Target, the bacterial twitching motility protein PilT (possibly a single domain of it): MSGLTYDTGALIAAEANDRLLWSLHSAALTHGIVPTVPAGVLGEVWRGGPQHNLSRALKGCRIEPLVESRARAIGVLAASSGLDDTVDLAVTEGALRRGDAVVTSNRSDIELAAGGQRIVIHDV

Starting binder, a nanobody: EVQLVESGGGLVQAGESLRLSCAASGSISSILLVGWYRQPPGKQREGVAAIIYDGKTDYAESVKGRFAISKANAKNTVYLQMNSLRPEDTAVYYCKVFSLEAEYWGQGTQVTVSS

This is the structural model for those sequences.
Amino acid sequence: MSGLTYDTGALIAAEANDRLLWSLHSAALTHGIVPTVPAGVLGEVWRGGPQHNLSRALKGCRIEPLVESRARAIGVLAASSGLDDTVDLAVTEGALRRGDAVVTSNRSDIELAAGGQRIVIHDV
Amino acid sequence: EVQLVESGGGLVQAGESLRLSCAASGSISSILLVGWYRQPPGKQREGVAAIIYDGKTDYAESVKGRFAISKANAKNTVYLQMNSLRPEDTAVYYCKVFSLEAEYWGQGTQVTVSS
Repeated sequence: MSGLTYDTGALIAAEANDRLLWSLHSAALTHGIVPTVPAGVLGEVWRGGPQHNLSRALKGCRIEPLVESRARAIGVLAASSGLDDTVDLAVTEGALRRGDAVVTSNRSDIELAAGGQRIVIHDV
Repeated sequence: EVQLVESGGGLVQAGESLRLSCAASGSISSILLVGWYRQPPGKQREGVAAIIYDGKTDYAESVKGRFAISKANAKNTVYLQMNSLRPEDTAVYYCKVFSLEAEYWGQGTQVTVSS
């Protein structure tokens, strides 16, 4: 089943109360999709609160921890893509593995990390 | 392949109205939302309005109360009614269908609002 992975830009938009991001998030939840947030993405946006909109968005998401198997898969993708941005690689690796669309404000970073692999990207 | 085609753009004076249309050339499955975005000159593309598959709508604060998104399912078309236009609404307007399996963007239609 296809799903959604949120990158840092998606969560920044959520905290900023972006109405198109929130419409997408609401539609996903109503459609039975639980978006995935890699833990590194959370680390890029969380600053100890209060971040009320971000907290609300995260309640509907699954946080994917960076365990050893994920870190190794990220390293393989880094080698093939030539990138070393661990967070972009984590987003991309997870989305490719799950068959997710990536929700992002920076399409080019995700495309570069994918290294020519097909990935569905939705701009926010 | 399905294509989205926008129409209805043009040059208008401040305070006037325009209605944009976005027509799909075929069926798109697994639609979560249809959105209108705009790219003002020299700026990044920004979201304007959305309608999700259950009909609920939402709007950017800058257009709320002036713009209305709607759909005509029999015509496979989404509309953006733009009232009380301002010079800052000048942009290329794009429709986008957010589908779980693919992204679809229109090629854009120019809206220019003179003061």

The site spanned a helical face of the target, from Arg19 to His31, and a strand carrying His122 and Asp123, with Arg107 nearby. The binder's CDR1 and CDR2 loops met the helix, while CDR3 reached the strand. Nanobody numbering is sequential along the chain.

All structures and binding outcomes here were computed, not measured. Each round mutated the incumbent, the best binder so far.

## Round 1: positions 30 and 59

p.Ser30Asn changed a CDR1 residue with no stable target contact, and p.Tyr59Phe a CDR2 residue that grazed target Arg19. The modelled variant was seemingly a stronger binder and became the incumbent. Asn30 still made no lasting contact and Phe59 still grazed Arg19, so the contacts neither explained the gain nor singled out either mutation.

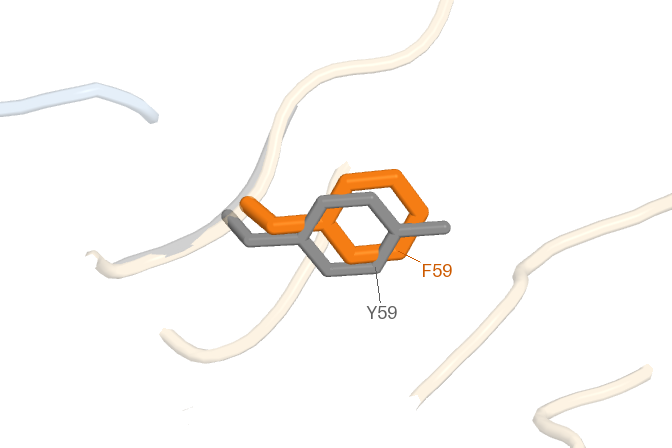
p.Tyr59Phe, with no target residue near enough to draw; close-ups show old side chains gray, new ones orange and target residues blue. In every panel, a dashed line is a polar contact in that particular model; the text goes by what most predictions agree on, which may be fewer bonds.

## Round 2: positions 58 and 103

p.Asp58Asn and p.Glu103Gln neutralized two acids. Asp58 formed a salt bridge with target Arg19. Glu103 formed one with target Arg107, leaned on His122 and hydrogen-bonded to the backbone of Asp123, despite their like charges. The pair sharply lowered predicted affinity, and no reliable complex emerged. Losing both salt bridges was a plausible cause, though their shares were unknown.

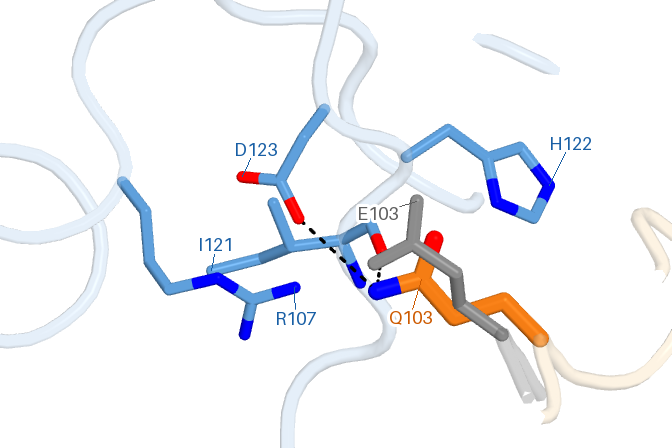
p.Glu103Gln with target Arg107, Ile121, His122 and Asp123.

## Round 3: position 101

p.Glu101Thr replaced a CDR3 acid that brushed target Arg118 and Val120. It weakened predicted binding. Thr101 made a backbone hydrogen bond to Arg118, but that perhaps did not repay the loss of negative charge near the arginine.

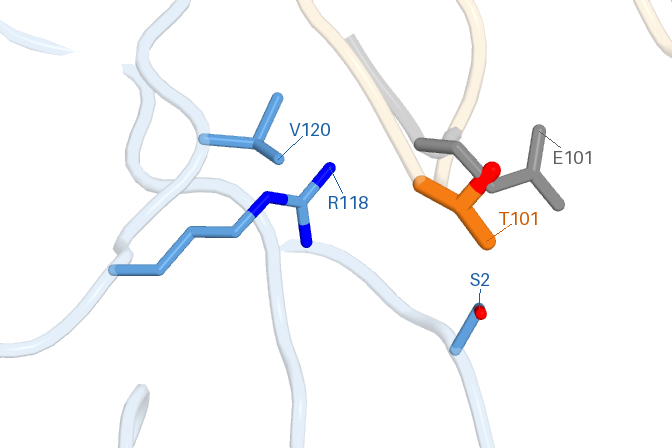
p.Glu101Thr with target Ser2, Arg118 and Val120.

## Round 4: position 53

p.Tyr53Phe removed the hydroxyl from a CDR2 ring that lay against target Ala27, Thr30 and His31; the tyrosine also hydrogen-bonded to the backbone of the latter two. Predicted complex formation was essentially unaffected, and the incumbent stayed. Phe53 kept the packing without the hydrogen bonds, suggesting that the ring mattered more.

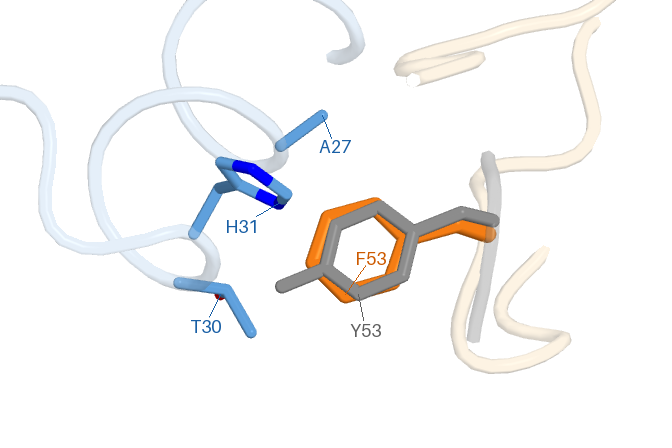
p.Tyr53Phe with target Ala27, Thr30 and His31.

## Round 5: position 96

p.Lys96Arg enlarged a CDR3 residue that hydrogen-bonded to the backbone of target Asp123. The variant was predicted to bind more loosely than the incumbent. Arg96 kept that bond and pressed on target His122, but binder Glu103 lost its own bond to Asp123, and binder Tyr53 lost its hold on Ala27 and its bond to His31. The bulkier group may have shifted the binder.

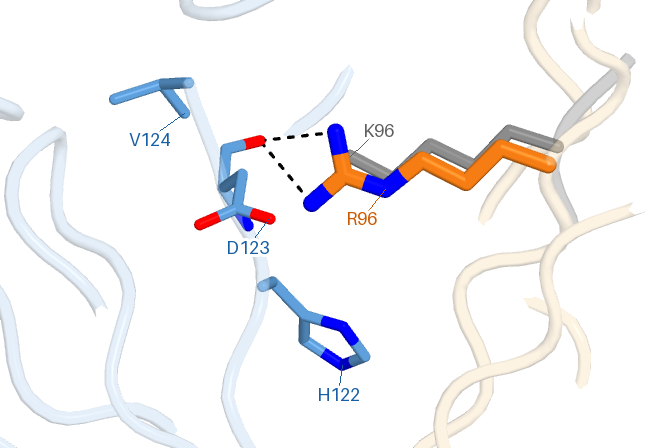
p.Lys96Arg with target His122, Asp123 and Val124.

## Round 6: positions 53 and 98

p.Tyr53Phe, at the ring lying over target Ala27, Thr30 and His31, returned with p.Phe98Tyr, at a CDR3 ring resting on target Leu24 and His122. In the model this was a much weaker binder, with no dependable placement. Since p.Tyr53Phe alone had been neutral, suspicion fell on Tyr98, whose hydroxyl may suit a largely nonpolar spot poorly.

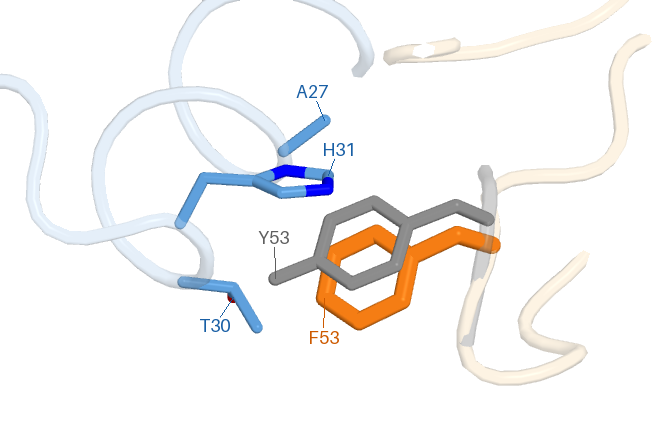
p.Tyr53Phe with target Ala27, Thr30 and His31.

## Round 7: position 103

p.Glu103Tyr put an aromatic ring in place of the acid paired with target Arg107. Predicted affinity fell steeply, and the binding geometry became uncertain. This lone mutation suggested that the position needed its charge, its slimmer shape, or both.

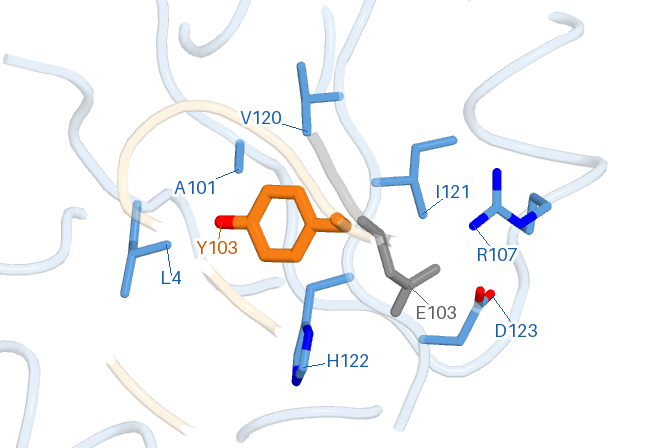
p.Glu103Tyr amid target residues including Arg107, His122 and Asp123.

## Round 8: positions 98 and 103

p.Phe98Tyr altered the ring on target Leu24 and His122, while p.Glu103Val removed the partner of target Arg107. Together they greatly weakened predicted binding, leaving no trustworthy structure. Valine cannot form a salt bridge, but either mutation could have been responsible.

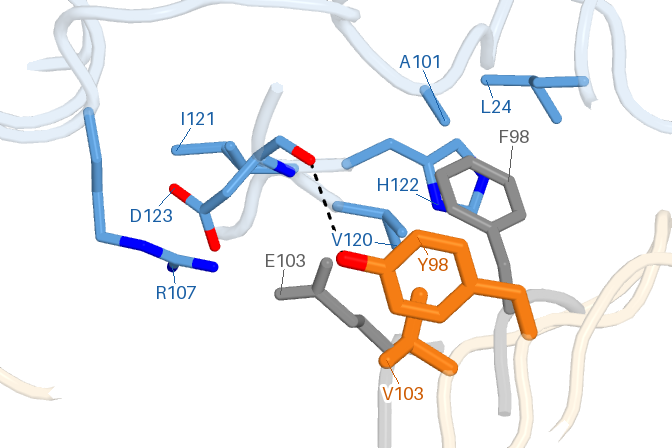
p.Phe98Tyr and p.Glu103Val amid target residues including Leu24, Arg107 and His122.

## Round 9: positions 32 and 98

p.Leu32Arg replaced a CDR1 leucine touching target Leu24 and His31, and p.Phe98Pro replaced the ring on target Leu24 and His122. The pair seemed to disfavor complex formation strongly, and the model found no convincing fit. Both removed nonpolar cover from Leu24, a likely shared cost.

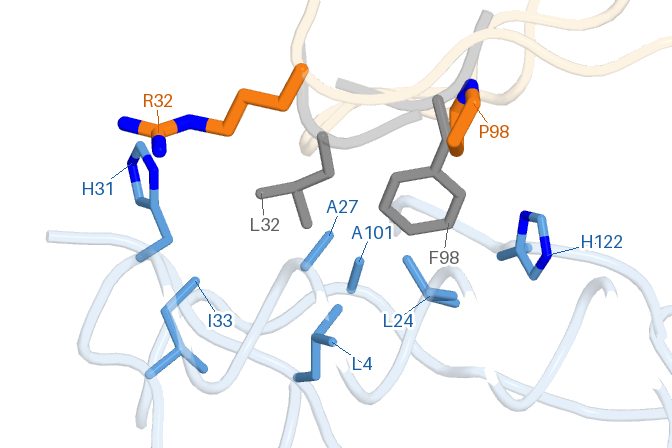
p.Leu32Arg and p.Phe98Pro, laid onto the earlier design's pose, near target Leu24, His31 and His122.

## Round 10: positions 58 and 100

p.Asp58Asn neutralized the partner of target Arg19, and p.Leu100Phe enlarged a CDR3 residue nestled against target Ser2, Leu4 and Ile33. Predicted binding was far looser, with no well-defined complex. The lost charge, crowding by the new ring, or both could have caused this.

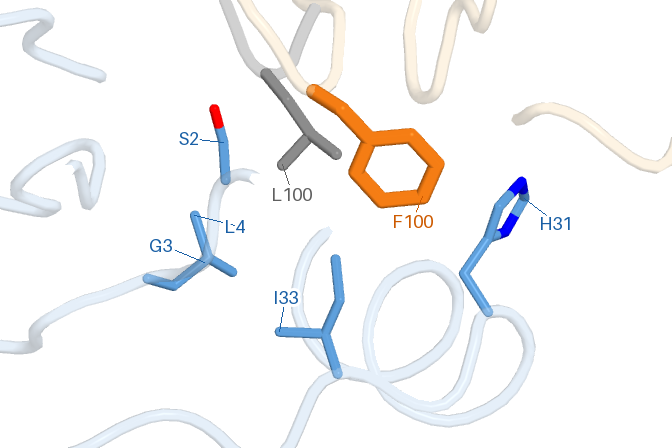
p.Leu100Phe with target Ser2, Gly3, Leu4, His31 and Ile33.

## Round 11: position 102

p.Ala102Pro changed a CDR3 residue that just reached target Val120. The modelled variant was a much weaker binder. Pro102 skimmed target Arg118 instead, binder Leu32 left target Leu24, and binder Glu103 lost its bond to the Asp123 backbone. Proline's rigid backbone may have distorted the loop.

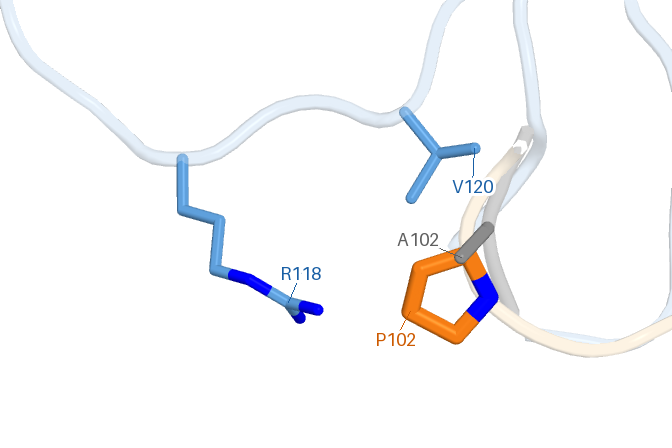
p.Ala102Pro with target Arg118 and Val120.

## Round 12: positions 33 and 101

p.Leu33Val shortened a CDR1 residue seated on target Ser23 and Leu24, and p.Glu101Gly removed the acid near target Arg118 and Val120. They cut predicted affinity heavily, and the binder could not be placed reliably. Thinner packing, lost charge and a floppier CDR3 were all possible reasons.

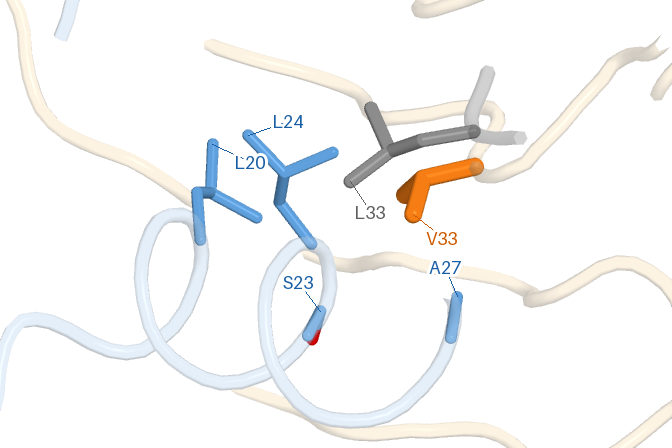
p.Leu33Val with target Leu20, Ser23, Leu24 and Ala27.

## Round 13: position 103

p.Glu103Phe swapped the acid bridging to target Arg107 for a nonpolar ring. It severely weakened predicted binding and gave no credible complex. Every replacement tried here had removed the negative charge, which pointed to the salt bridge.

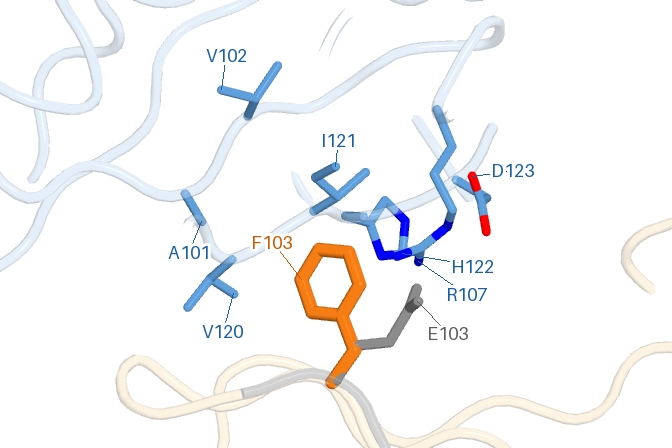
p.Glu103Phe, laid onto the earlier design's pose, near target Arg107, His122 and Asp123.

## Round 14: positions 98 and 101

p.Phe98Tyr, at the ring on target Leu24 and His122, was combined with p.Glu101Thr, beside target Arg118 and Val120. Complex formation appeared strongly disfavored, and the arrangement was unresolved. p.Glu101Thr alone had cost less, again implicating the added hydroxyl at 98.

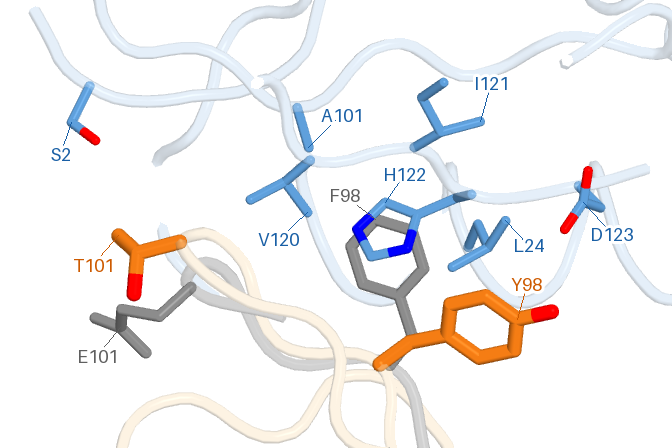
p.Phe98Tyr and p.Glu101Thr amid target residues including Leu24, Val120 and His122.

## Round 15: positions 96 and 102

p.Lys96Tyr replaced the lysine bonded to target Asp123, and p.Ala102Phe the alanine at the edge of target Val120. The variant was predicted to bind less tightly. Tyr96 touched and hydrogen-bonded to target His122, while Phe102 grazed Arg118 and Val120. Binder Leu32 gained contact with target Ala27, and binder Tyr53 a hydrogen bond to Thr30. However, neither position 96 nor Glu103 now bonded to the Asp123 backbone, which perhaps outweighed those additions.

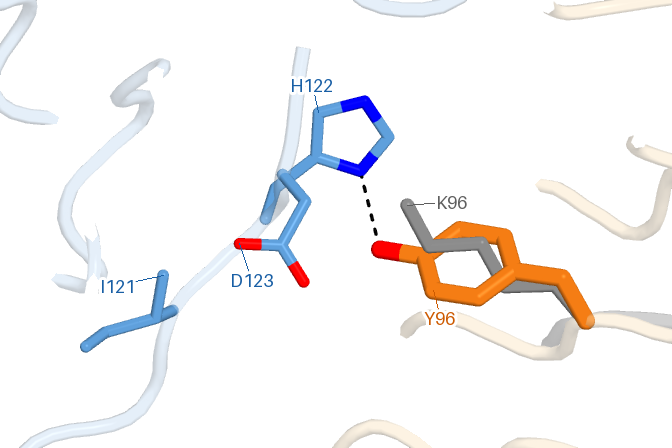
p.Lys96Tyr with target Ile121, His122 and Asp123.

## Round 16: position 101

p.Glu101Ile made the residue beside target Arg118 and Val120 nonpolar. The modelled variant was seemingly a weaker binder. Ile101 only brushed those two and target Ser2, and binder Glu103 lost its bond to Asp123. As with threonine, the missing charge may have mattered.

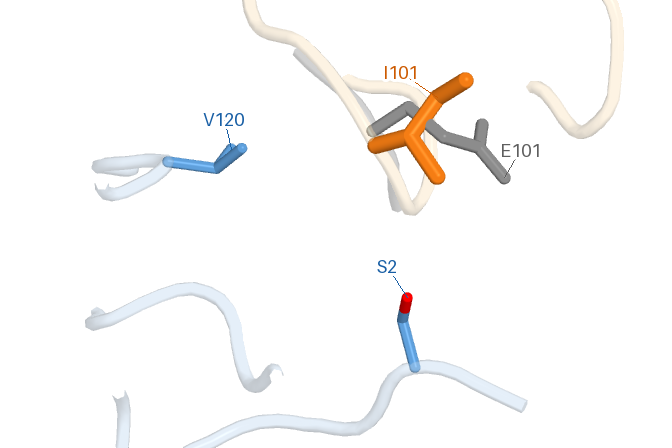
p.Glu101Ile with target Ser2 and Val120.

## Round 17: position 98

p.Phe98Gln exchanged the ring on target Leu24 and His122 for a polar amide. Predicted affinity dropped sharply, with no reliable docked structure. This single change supported the inference that the spot needs a nonpolar ring.

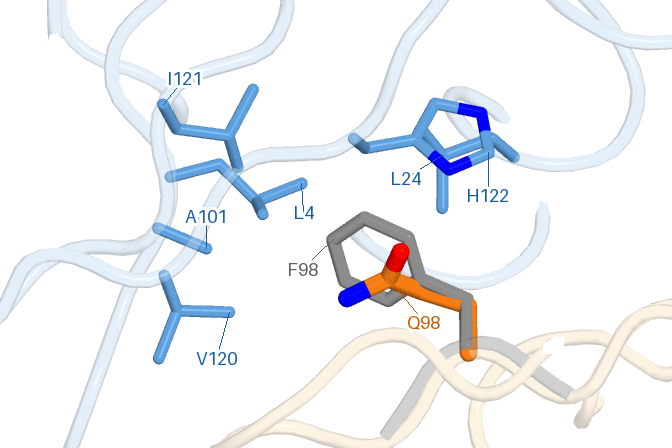
p.Phe98Gln, laid onto the earlier design's pose, near target Leu4, Leu24 and His122.

## Round 18: position 52

p.Ile52Thr put a smaller, polar residue in CDR2, where isoleucine lay against target Ser23 and Ala27. It improved predicted binding, and the variant became the incumbent. Thr52 touched only Ala27, so no added contact of its own explained the gain. Less bulk may have let the loop settle better.

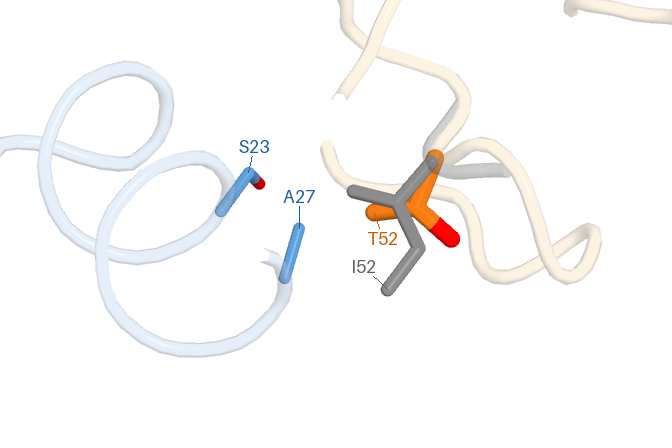
p.Ile52Thr with target Ser23 and Ala27.

## Round 19: position 101

p.Glu101Arg reversed the charge of a residue that, in the new incumbent, made a backbone hydrogen bond to target Arg118. It seemed to disfavor complex formation. Arg101 kept that bond and added one to target Ser2, but binder Tyr53 lost its contact with Ala27 and its bonds to Thr30 and His31. Once more, removing the acid near Arg118 was a plausible cause.

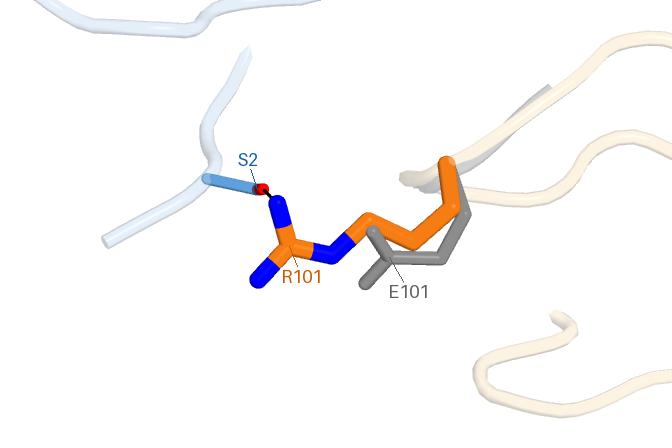
p.Glu101Arg with target Ser2.

## The resulting design

The best design carried p.Ser30Asn, p.Ile52Thr and p.Tyr59Phe. It was predicted to bind far better than the starting nanobody, with a confidently modelled interface.

Its sequence: EVQLVESGGGLVQAGESLRLSCAASGSISNILLVGWYRQPPGKQREGVAAITYDGKTDFAESVKGRFAISKANAKNTVYLQMNSLRPEDTAVYYCKVFSLEAEYWGQGTQVTVSS

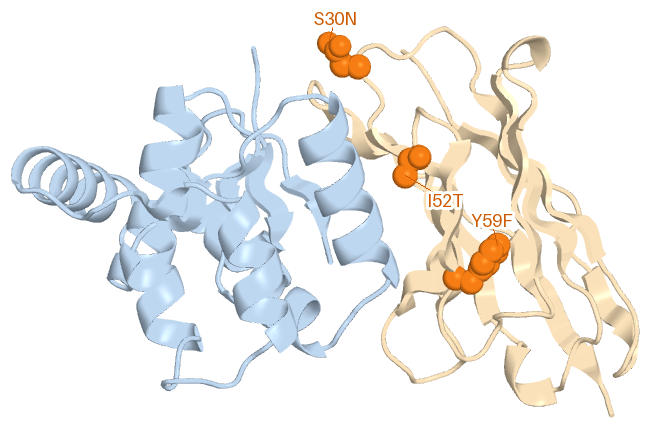
The whole final complex, with the target pale blue, the binder pale orange and side chains that differ from the start as orange spheres.

## What this target wants

The predictions favored nonpolar cover for target Leu24, supplied by binder Leu32, Leu33 and especially Phe98. Along the same helix they favored an aromatic ring at binder position 53, with or without its hydroxyl, and threonine over isoleucine at 52. Binder Tyr37 covered target Leu20, and Leu100 met target Ile33, though neither was tested alone.

They also favored acids facing the target's arginines: most clearly Glu103 for Arg107, then Glu101 near Arg118, and probably Asp58 for Arg19, which was only mutated in pairs. Lysine suited binder position 96, beside the backbone of target Asp123.

The changes to avoid, by these predictions, were removing those acids, adding polarity at 98, adding bulk at 96 and placing proline at 102. Extra contacts did not compensate when existing ones were disturbed.